The binder covers a largely helical, mostly nonpolar patch, edged by loops, on a FAS1 domain-containing protein from Microbacteriaceae. All structures and binding effects described here come from calculation rather than experiment.

The target sequence is: MKKRLALAGLASLALAASTAAPAVAAGHDGPTITDIAVAASGGVGAYDTNGGDYDILVGALVATGLAGATADPSADLTVFAPNDEAFLRLVTDLTGSRPATEQEALATAATLPNLVDVLLYHVSAGEKSRTQVVKAGSVDTLSGVSFRVQGVNLRDGAPLADPKILPEFSNIHASNGVIHTIDRVLVPGS

The starting design, a 65-residue minibinder, is: QNYGLSKEEIKELIEILKEQFKETIRRLKMSRETAEEALALQFEVYSDVLSDEDRKRIFDEVIND

Backbone model:
């Protein structure tokens, strides 16, 4: 199980490298959500060695086909984007040890029995600024399940620590919506 | 190439990709055009692992079935 999933995660990261934003960018209307996430993954993710970009998220979006929606220039979406550190935290919580590589982390996250549903839980229809999200107090997601919002805390009901919007990496405007970076992966509760 | 994956591991990867993609199409009610574009992007990444025959089979099952 682990070895097979690690190999699948490696293939997903190869996708991220081969589909860098310049090849996918809409050109006319500026970068889509996918374009911004890919660009941050490849060159801008120098916040630290383990968590300043979205490599794992991009790999998951392409593997599941959801990148088709977040790259659609006609879409109008709010994406709560876990950074790479958020995925490392998820895998640490699930397995009891921190993954050595992003590929290992993606492979473990891909074993979630409902990966597509988890990813859809991070996407909401309509462009919503961070202030609008906080004032609304809840977010309806494309998974069909909502989460509550208390300040920057996103209450997903899972028995893990709640994700937080990172204010300095929120309101990232894309041609097809807005990105709010979060420090943990949203997991639908029961 | 195939990144050192056995034929059995490649078959497992193909099933995972198909299952996840079908789920995404169903959940989002993706148009055929959007699904085809997203699938083409996935095939581009896995080109070293999937044969042309594998990609055609995946396409038929995901898009046409």
């Amino acid at each position: 199980m682990k070895k097979r999933l690690a190999l699948a995660g490696l293939a997903s990261l190869a996708l991220a490298a081969s589909t860098a934003a310049p090849a996918v960018a809409a050109g006319h209307d500026g970068p889509t959500i996918t374009d911004i996430a890919v660009a941050a993954s490849g060159g801008v993710g120098a916040y630290d060695t383990n968590g300043g970009d979205y490599d794992i998220l991009v790999g998951a979006l392409v593997a599941t086909g959801l990148a088709g929606a977040t790259a659609d220039p006609s879409a109008d979406l709010t994406v709560f984007a876990p950074n790479d550190e958020a995925f490392l935290r998820l895998v640490t919580d699930l397995t009891g040890s921190r993954p050595a590589t992003e590929q290992e982390a993606l492979a473990t996250a891909a074993t979630l029995p409902n990966l597509v549903d988890v990813l859809l839980y991070h996407v909401s229809a309509g462009e919503k600024s961070r202030t609008q999200v906080v004032k609304a107090g809840s977010v309806d997601t494309l998974s069909g399940v909502s989460f509550r919002v208390q300040g920057v805390n996103l209450r997903d009901g899972a028995p893990l620590a709640d994700p937080k919007i990172l204010p300095e990496f929120s309101n990232i405007h894309a041609s097809n919506g807005v990105i709010h970076t979060i420090d943990r992966v949203l997991v639908p509760g029961s | 190439q195939n990144y050192g994956l056995s034929k059995e591991e490649i078959k497992e990867l193909i099933e995972i990709l198909k299952e996840q993609f079908k789920e995404t199409i169903r959940r989002l009610k993706m148009s055929r055009e959007t699904a085809e574009e997203a699938l083409a992007l996935q095939f581009e990444v896995y080109s070293d692992v999937l044969s042309d025959e594998d990609r055609k089979r995946i396409f038929d099952e995901v898009i046409n079935d």

Each round makes substitutions in the current lead, meaning the best binder so far, and is judged against it.

Problem: What do Tyr3→Phe, in the binder's N-terminal loop, and Leu28→His, in its first helix, do to the starting design?

Solution: They bring a large predicted loss. Leu28 sits against the target's Leu66, Leu120 and Leu142, while Tyr3 has no lasting contact. The variant cannot be placed reliably, so its contacts are unknown, but a polar histidine plausibly suits that leucine cluster poorly.

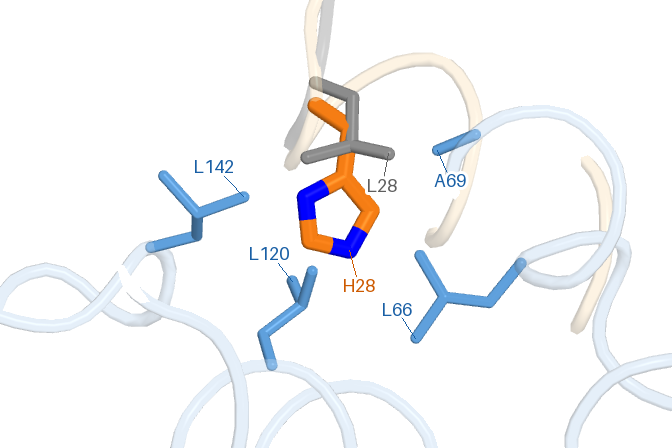
Leu28→His is overlaid on the starting pose near target Leu66, Leu120 and Leu142, with the old side chain gray, the new one orange and target residues blue. Only one of the repeated predictions is pictured each time, with dashes for its possible hydrogen bonds; a bond that most other predictions lack is treated as absent in the text.

Problem: How does the design fare with Leu17→Ser and Gln20→Met, both in the first helix?

Solution: The pair gives a predicted gain and becomes the current lead. Leu17 rests on the target's Ala63, whereas Ser17 hydrogen-bonds to its backbone. Met20 keeps the glutamine's contacts with target Thr64 and Val116 and adds Ala63 and Leu115, as suits a flexible, nonpolar chain. Either substitution could be responsible.

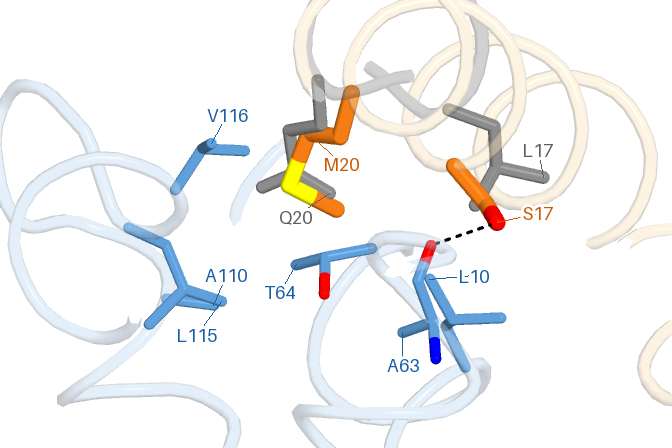
Gln20→Met and Leu17→Ser appear with target Ala63, Thr64, Leu115 and Val116.

Problem: What follows from Phe21→Ile in the first helix and Thr34→Ala in the second?

Solution: A predicted gain follows, and both are carried forward. Ile21 lies on the target's Gly65, as the phenylalanine does. Thr34 only grazes target Gly68 and Asp72, while Ala34 settles against Asp72. The binder shifts, bringing its Ala38 onto target Gly65 and its Leu41 onto target Ala67, though its Gln42 loses backbone hydrogen bonds. Smaller side chains may allow closer seating.

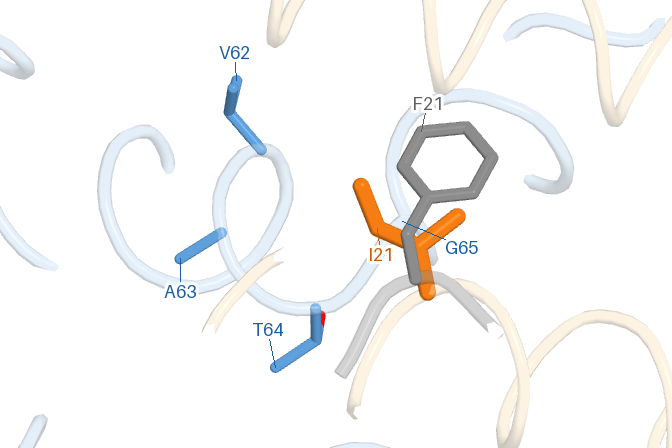
Phe21→Ile is shown beside target Val62, Ala63, Thr64 and Gly65.

Problem: What happens with Thr24→Gln in the first helix and Glu37→Asn in the second?

Solution: The predicted loss is large. Thr24 hydrogen-bonds to the backbone of target Thr64; Gln24 lies against target Gly65 and Leu66 without that bond. Asn37 trades contact with target Gly68 for a backbone bond to Ala71, and the binder moves. Glutamine may be too long to replace the short threonine link.

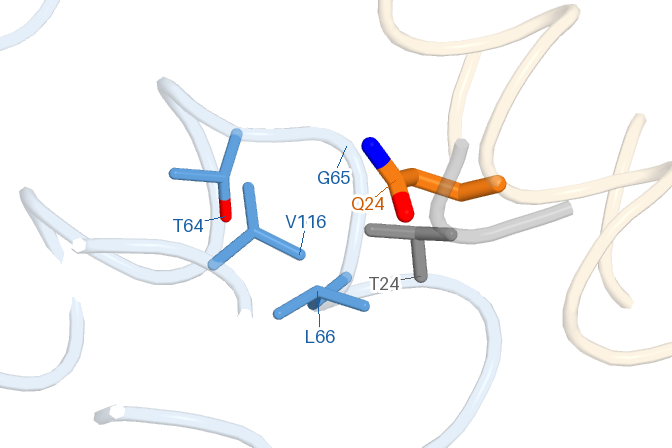
Thr24→Gln appears with target Thr64, Gly65 and Leu66.

Problem: How do Leu5→Pro, in the N-terminal loop, and Ile21→Leu compare with the current lead?

Solution: They produce a predicted loss. Neither residue at position 5 holds a steady contact, and Leu21 covers the target's Gly65 just as Ile21 does. The binder's Gln42 even regains backbone bonds to target Val62 and Ala63, so the contacts leave this outcome unexplained.

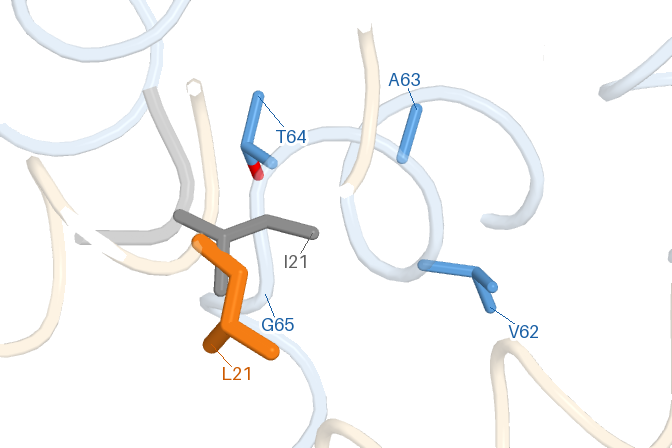
Ile21→Leu is drawn near target Thr64 and Gly65.

Problem: What is the effect of Ser17→Thr together with Glu44→Pro in the second helix?

Solution: The effect is a predicted loss. Thr17 touches the target's Ala63 but lacks serine's backbone bond. Glu44 has no stable partner, and Pro44 merely brushes target Ala16 and Ala20. The missing bond may matter, as may proline's tendency to disrupt helices.

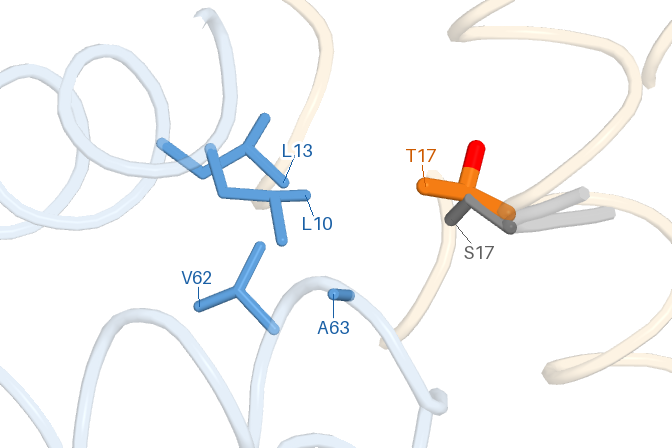
Ser17→Thr is shown with target Leu10, Val62 and Ala63.

Problem: Where do Gly4→Ser, in the N-terminal loop, and Ala34→Arg leave the design?

Solution: Predicted binding is essentially unchanged, and the current lead stays. Position 4 has no consistent target contact either way. Arg34 rests on the target's Asp72 as alanine does, but forms no salt bridge. Placing opposite charges nearby does not ensure that they pair.

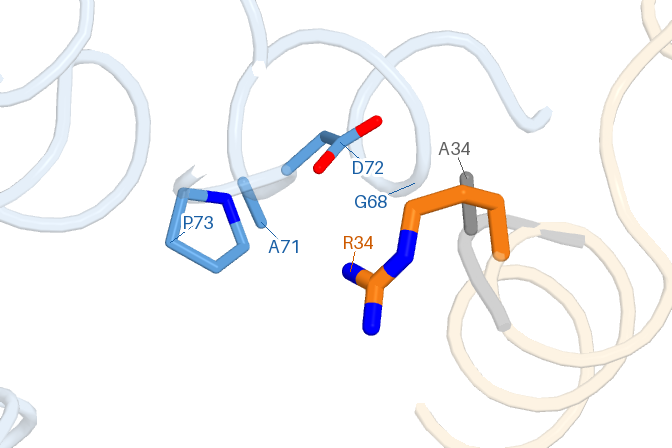
Ala34→Arg appears beside target Gly68, Ala71, Asp72 and Pro73.

Problem: What comes of Ala38→His and Glu44→Lys, both in the second helix?

Solution: A predicted loss results. Ala38 touches the target's Gly65, while His38 also reaches Val62, Ala67 and Gly68 and bonds to the backbones of Val62 and Gly68. Position 44 stays unengaged. The binder's Leu41 loses target Ala67, so the ring may crowd its neighbor, though the charge reversal at 44 could also contribute.

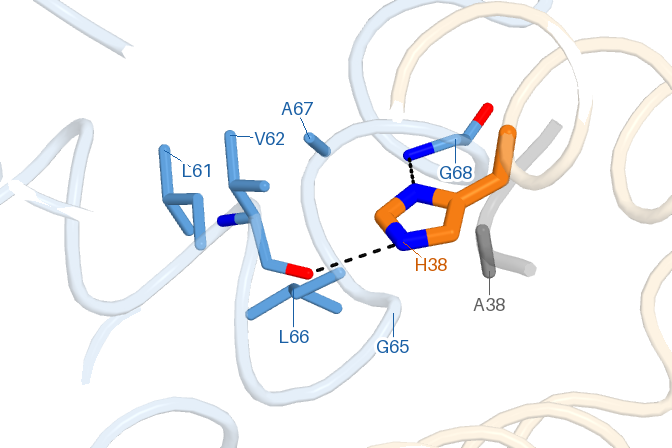
Ala38→His is drawn with target Val62, Gly65, Ala67 and Gly68.

Problem: How does the binder respond to Met20→Val and Glu44→Gln?

Solution: It shows a predicted loss. Met20 spans the target's Ala63, Thr64, Leu115 and Val116, but Val20 reaches only Thr64, and the binder's Glu23 also leaves Val116. Neither Glu44 nor Gln44 engages the target steadily. Valine is probably too short to bridge this surface.

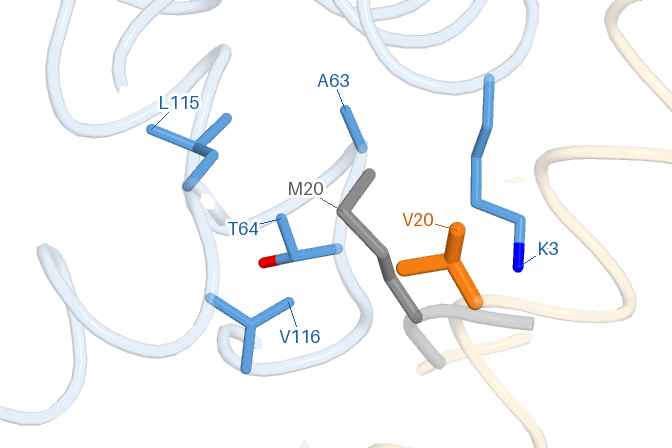
Met20→Val is shown near target Ala63, Thr64, Leu115 and Val116.

Problem: What do Leu13→Phe in the first helix and Ala38→Ser in the second do?

Solution: Together they yield a predicted gain and form the new current lead. Leu13 scarcely reaches the target's Gly9, whereas Phe13, in a shifted pose, lies against Ala63, Leu106 and Ala110, a nonpolar bed suited to an aromatic ring. Ser38 retains alanine's contact with target Gly65 and adds backbone bonds to Gly65 and Gly68 with little extra bulk. Both may help.

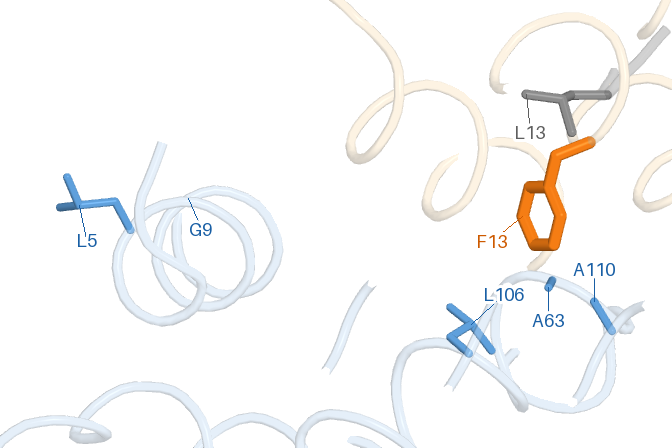
Leu13→Phe appears with target Ala63, Leu106 and Ala110.

Problem: What results from combining Leu28→Met with Ala34→Leu?

Solution: The combination gives a predicted loss. Leu28 now contacts the target's Leu120 and Leu142; Met28 swaps Leu120 for Leu66. Leu34 presses on target Asp72, which Ala34 only skims in this lead. Meanwhile the binder's Met30 and Glu37 lose target Ala69 and Gly68, respectively, suggesting a poorer fit along that edge.

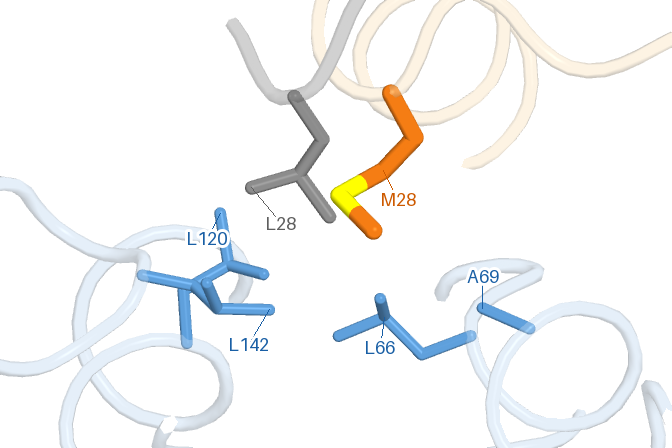
Leu28→Met is drawn among target Leu66, Leu120 and Leu142.

Problem: How does the current lead fare with Ile21→His and, in the second helix, Gln42→Ile?

Solution: It takes a predicted loss. His21 keeps isoleucine's contacts with target Thr64 and Gly65 and adds a backbone bond to Val62. Ile42 sits on target Val62, which Gln42 hardly meets. The pose changes, but these added contacts offer no clear reason for the decline.

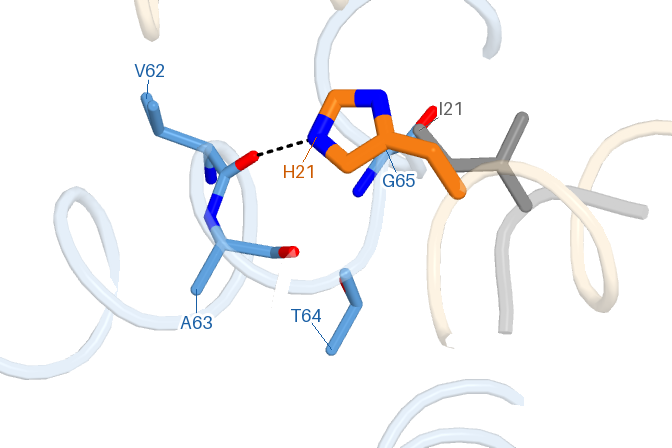
Ile21→His appears beside target Val62, Thr64 and Gly65.

Problem: What happens when Ser17→Asp accompanies Gln42→Ile?

Solution: A large predicted loss follows. Ile42 again meets the target's Val62, but Asp17 gives up serine's contact and hydrogen bond with target Ala63. The binder shifts, and its Phe13 leaves target Ala63, Leu106 and Ala110. Aspartate is the likelier cause, since Ile42 also appears in the previous, milder loss, and a carboxylate cannot donate a hydrogen bond to a backbone carbonyl.

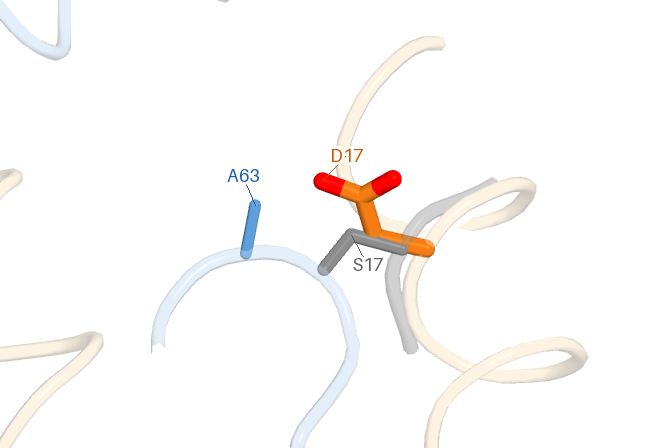
Ser17→Asp is shown near target Ala63, with the earlier binder overlaid on the new pose.

Problem: What do Ser17→Gly and Leu28→Met do together?

Solution: They lead to a predicted loss. Met28 keeps the target's Leu120 and Leu142 and adds Leu66 and Ala69. Gly17, however, lacks serine's bonding hydroxyl and only grazes target Leu10 and Ala63. The pose shifts, and the binder's Phe13 again leaves its nonpolar bed, suggesting that Ser17 helps hold it there.

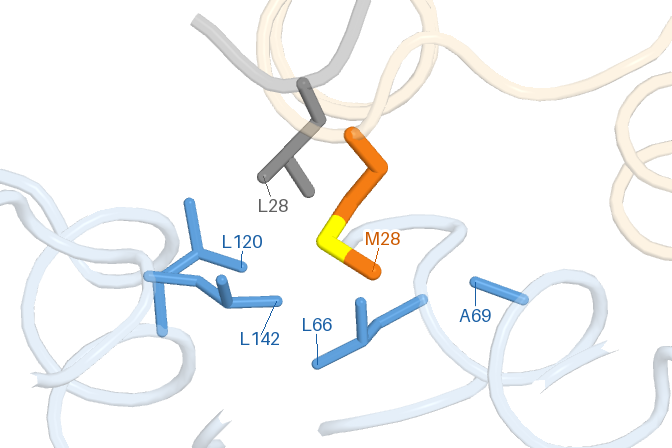
Leu28→Met is shown with target Leu66, Ala69, Leu120 and Leu142.

Problem: What is the outcome of Met20→Ile and Arg27→Val, both in the first helix?

Solution: The outcome is a large predicted loss. In the current lead, Met20 stretches from target Ala63 and Thr64 to Leu115 and Val116, while Arg27 forms a salt bridge with target Asp117 and lies along Leu120. No dependable pose emerges for the variant. Valine cannot supply that charge and isoleucine has less reach than methionine, so either or both may be responsible.

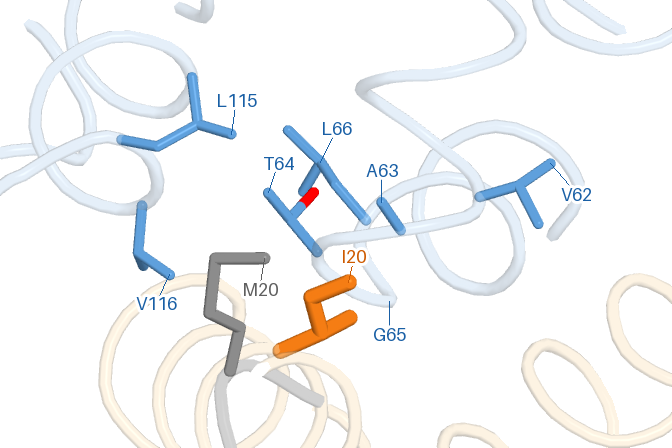
Met20→Ile is overlaid on the earlier pose near target Ala63, Thr64, Leu115 and Val116.

The best design overall carries Leu13→Phe, Leu17→Ser, Gln20→Met, Phe21→Ile, Thr34→Ala and Ala38→Ser. It shows a large predicted gain over the start, with a confidently modelled interface.

Its sequence is: QNYGLSKEEIKEFIEISKEMIKETIRRLKMSREAAEESLALQFEVYSDVLSDEDRKRIFDEVIND

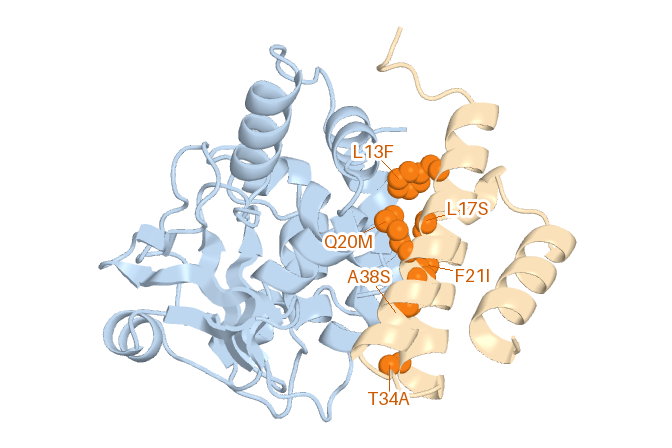
The final complex shows the target in pale blue, the binder in pale orange and the side chains that differ from the start as orange spheres.

For this target, the predictions favor small hydroxyl-bearing side chains that bond to exposed backbone: binder Ser17 to target Ala63, Thr24 to Thr64, and Ser38 to Gly65 and Gly68. Around them, they favor fitted nonpolar groups: an aromatic Phe13 on target Leu106 and Ala110, a long Met20 reaching target Leu115 and Val116, Ile21 over target Gly65, and Leu28 against target Leu120 and Leu142. Binder Arg27 supplies a positive charge for target Asp117.

Because substitutions come in pairs, individual preferences remain inferences. The predictions argue against charge or loss of the serine bond at binder position 17, shorter branched residues at 20, histidine at 21, 28 or 38, glutamine at 24, and removal of the arginine at 27. Extra contacts do not ensure a predicted gain, especially when existing ones are displaced.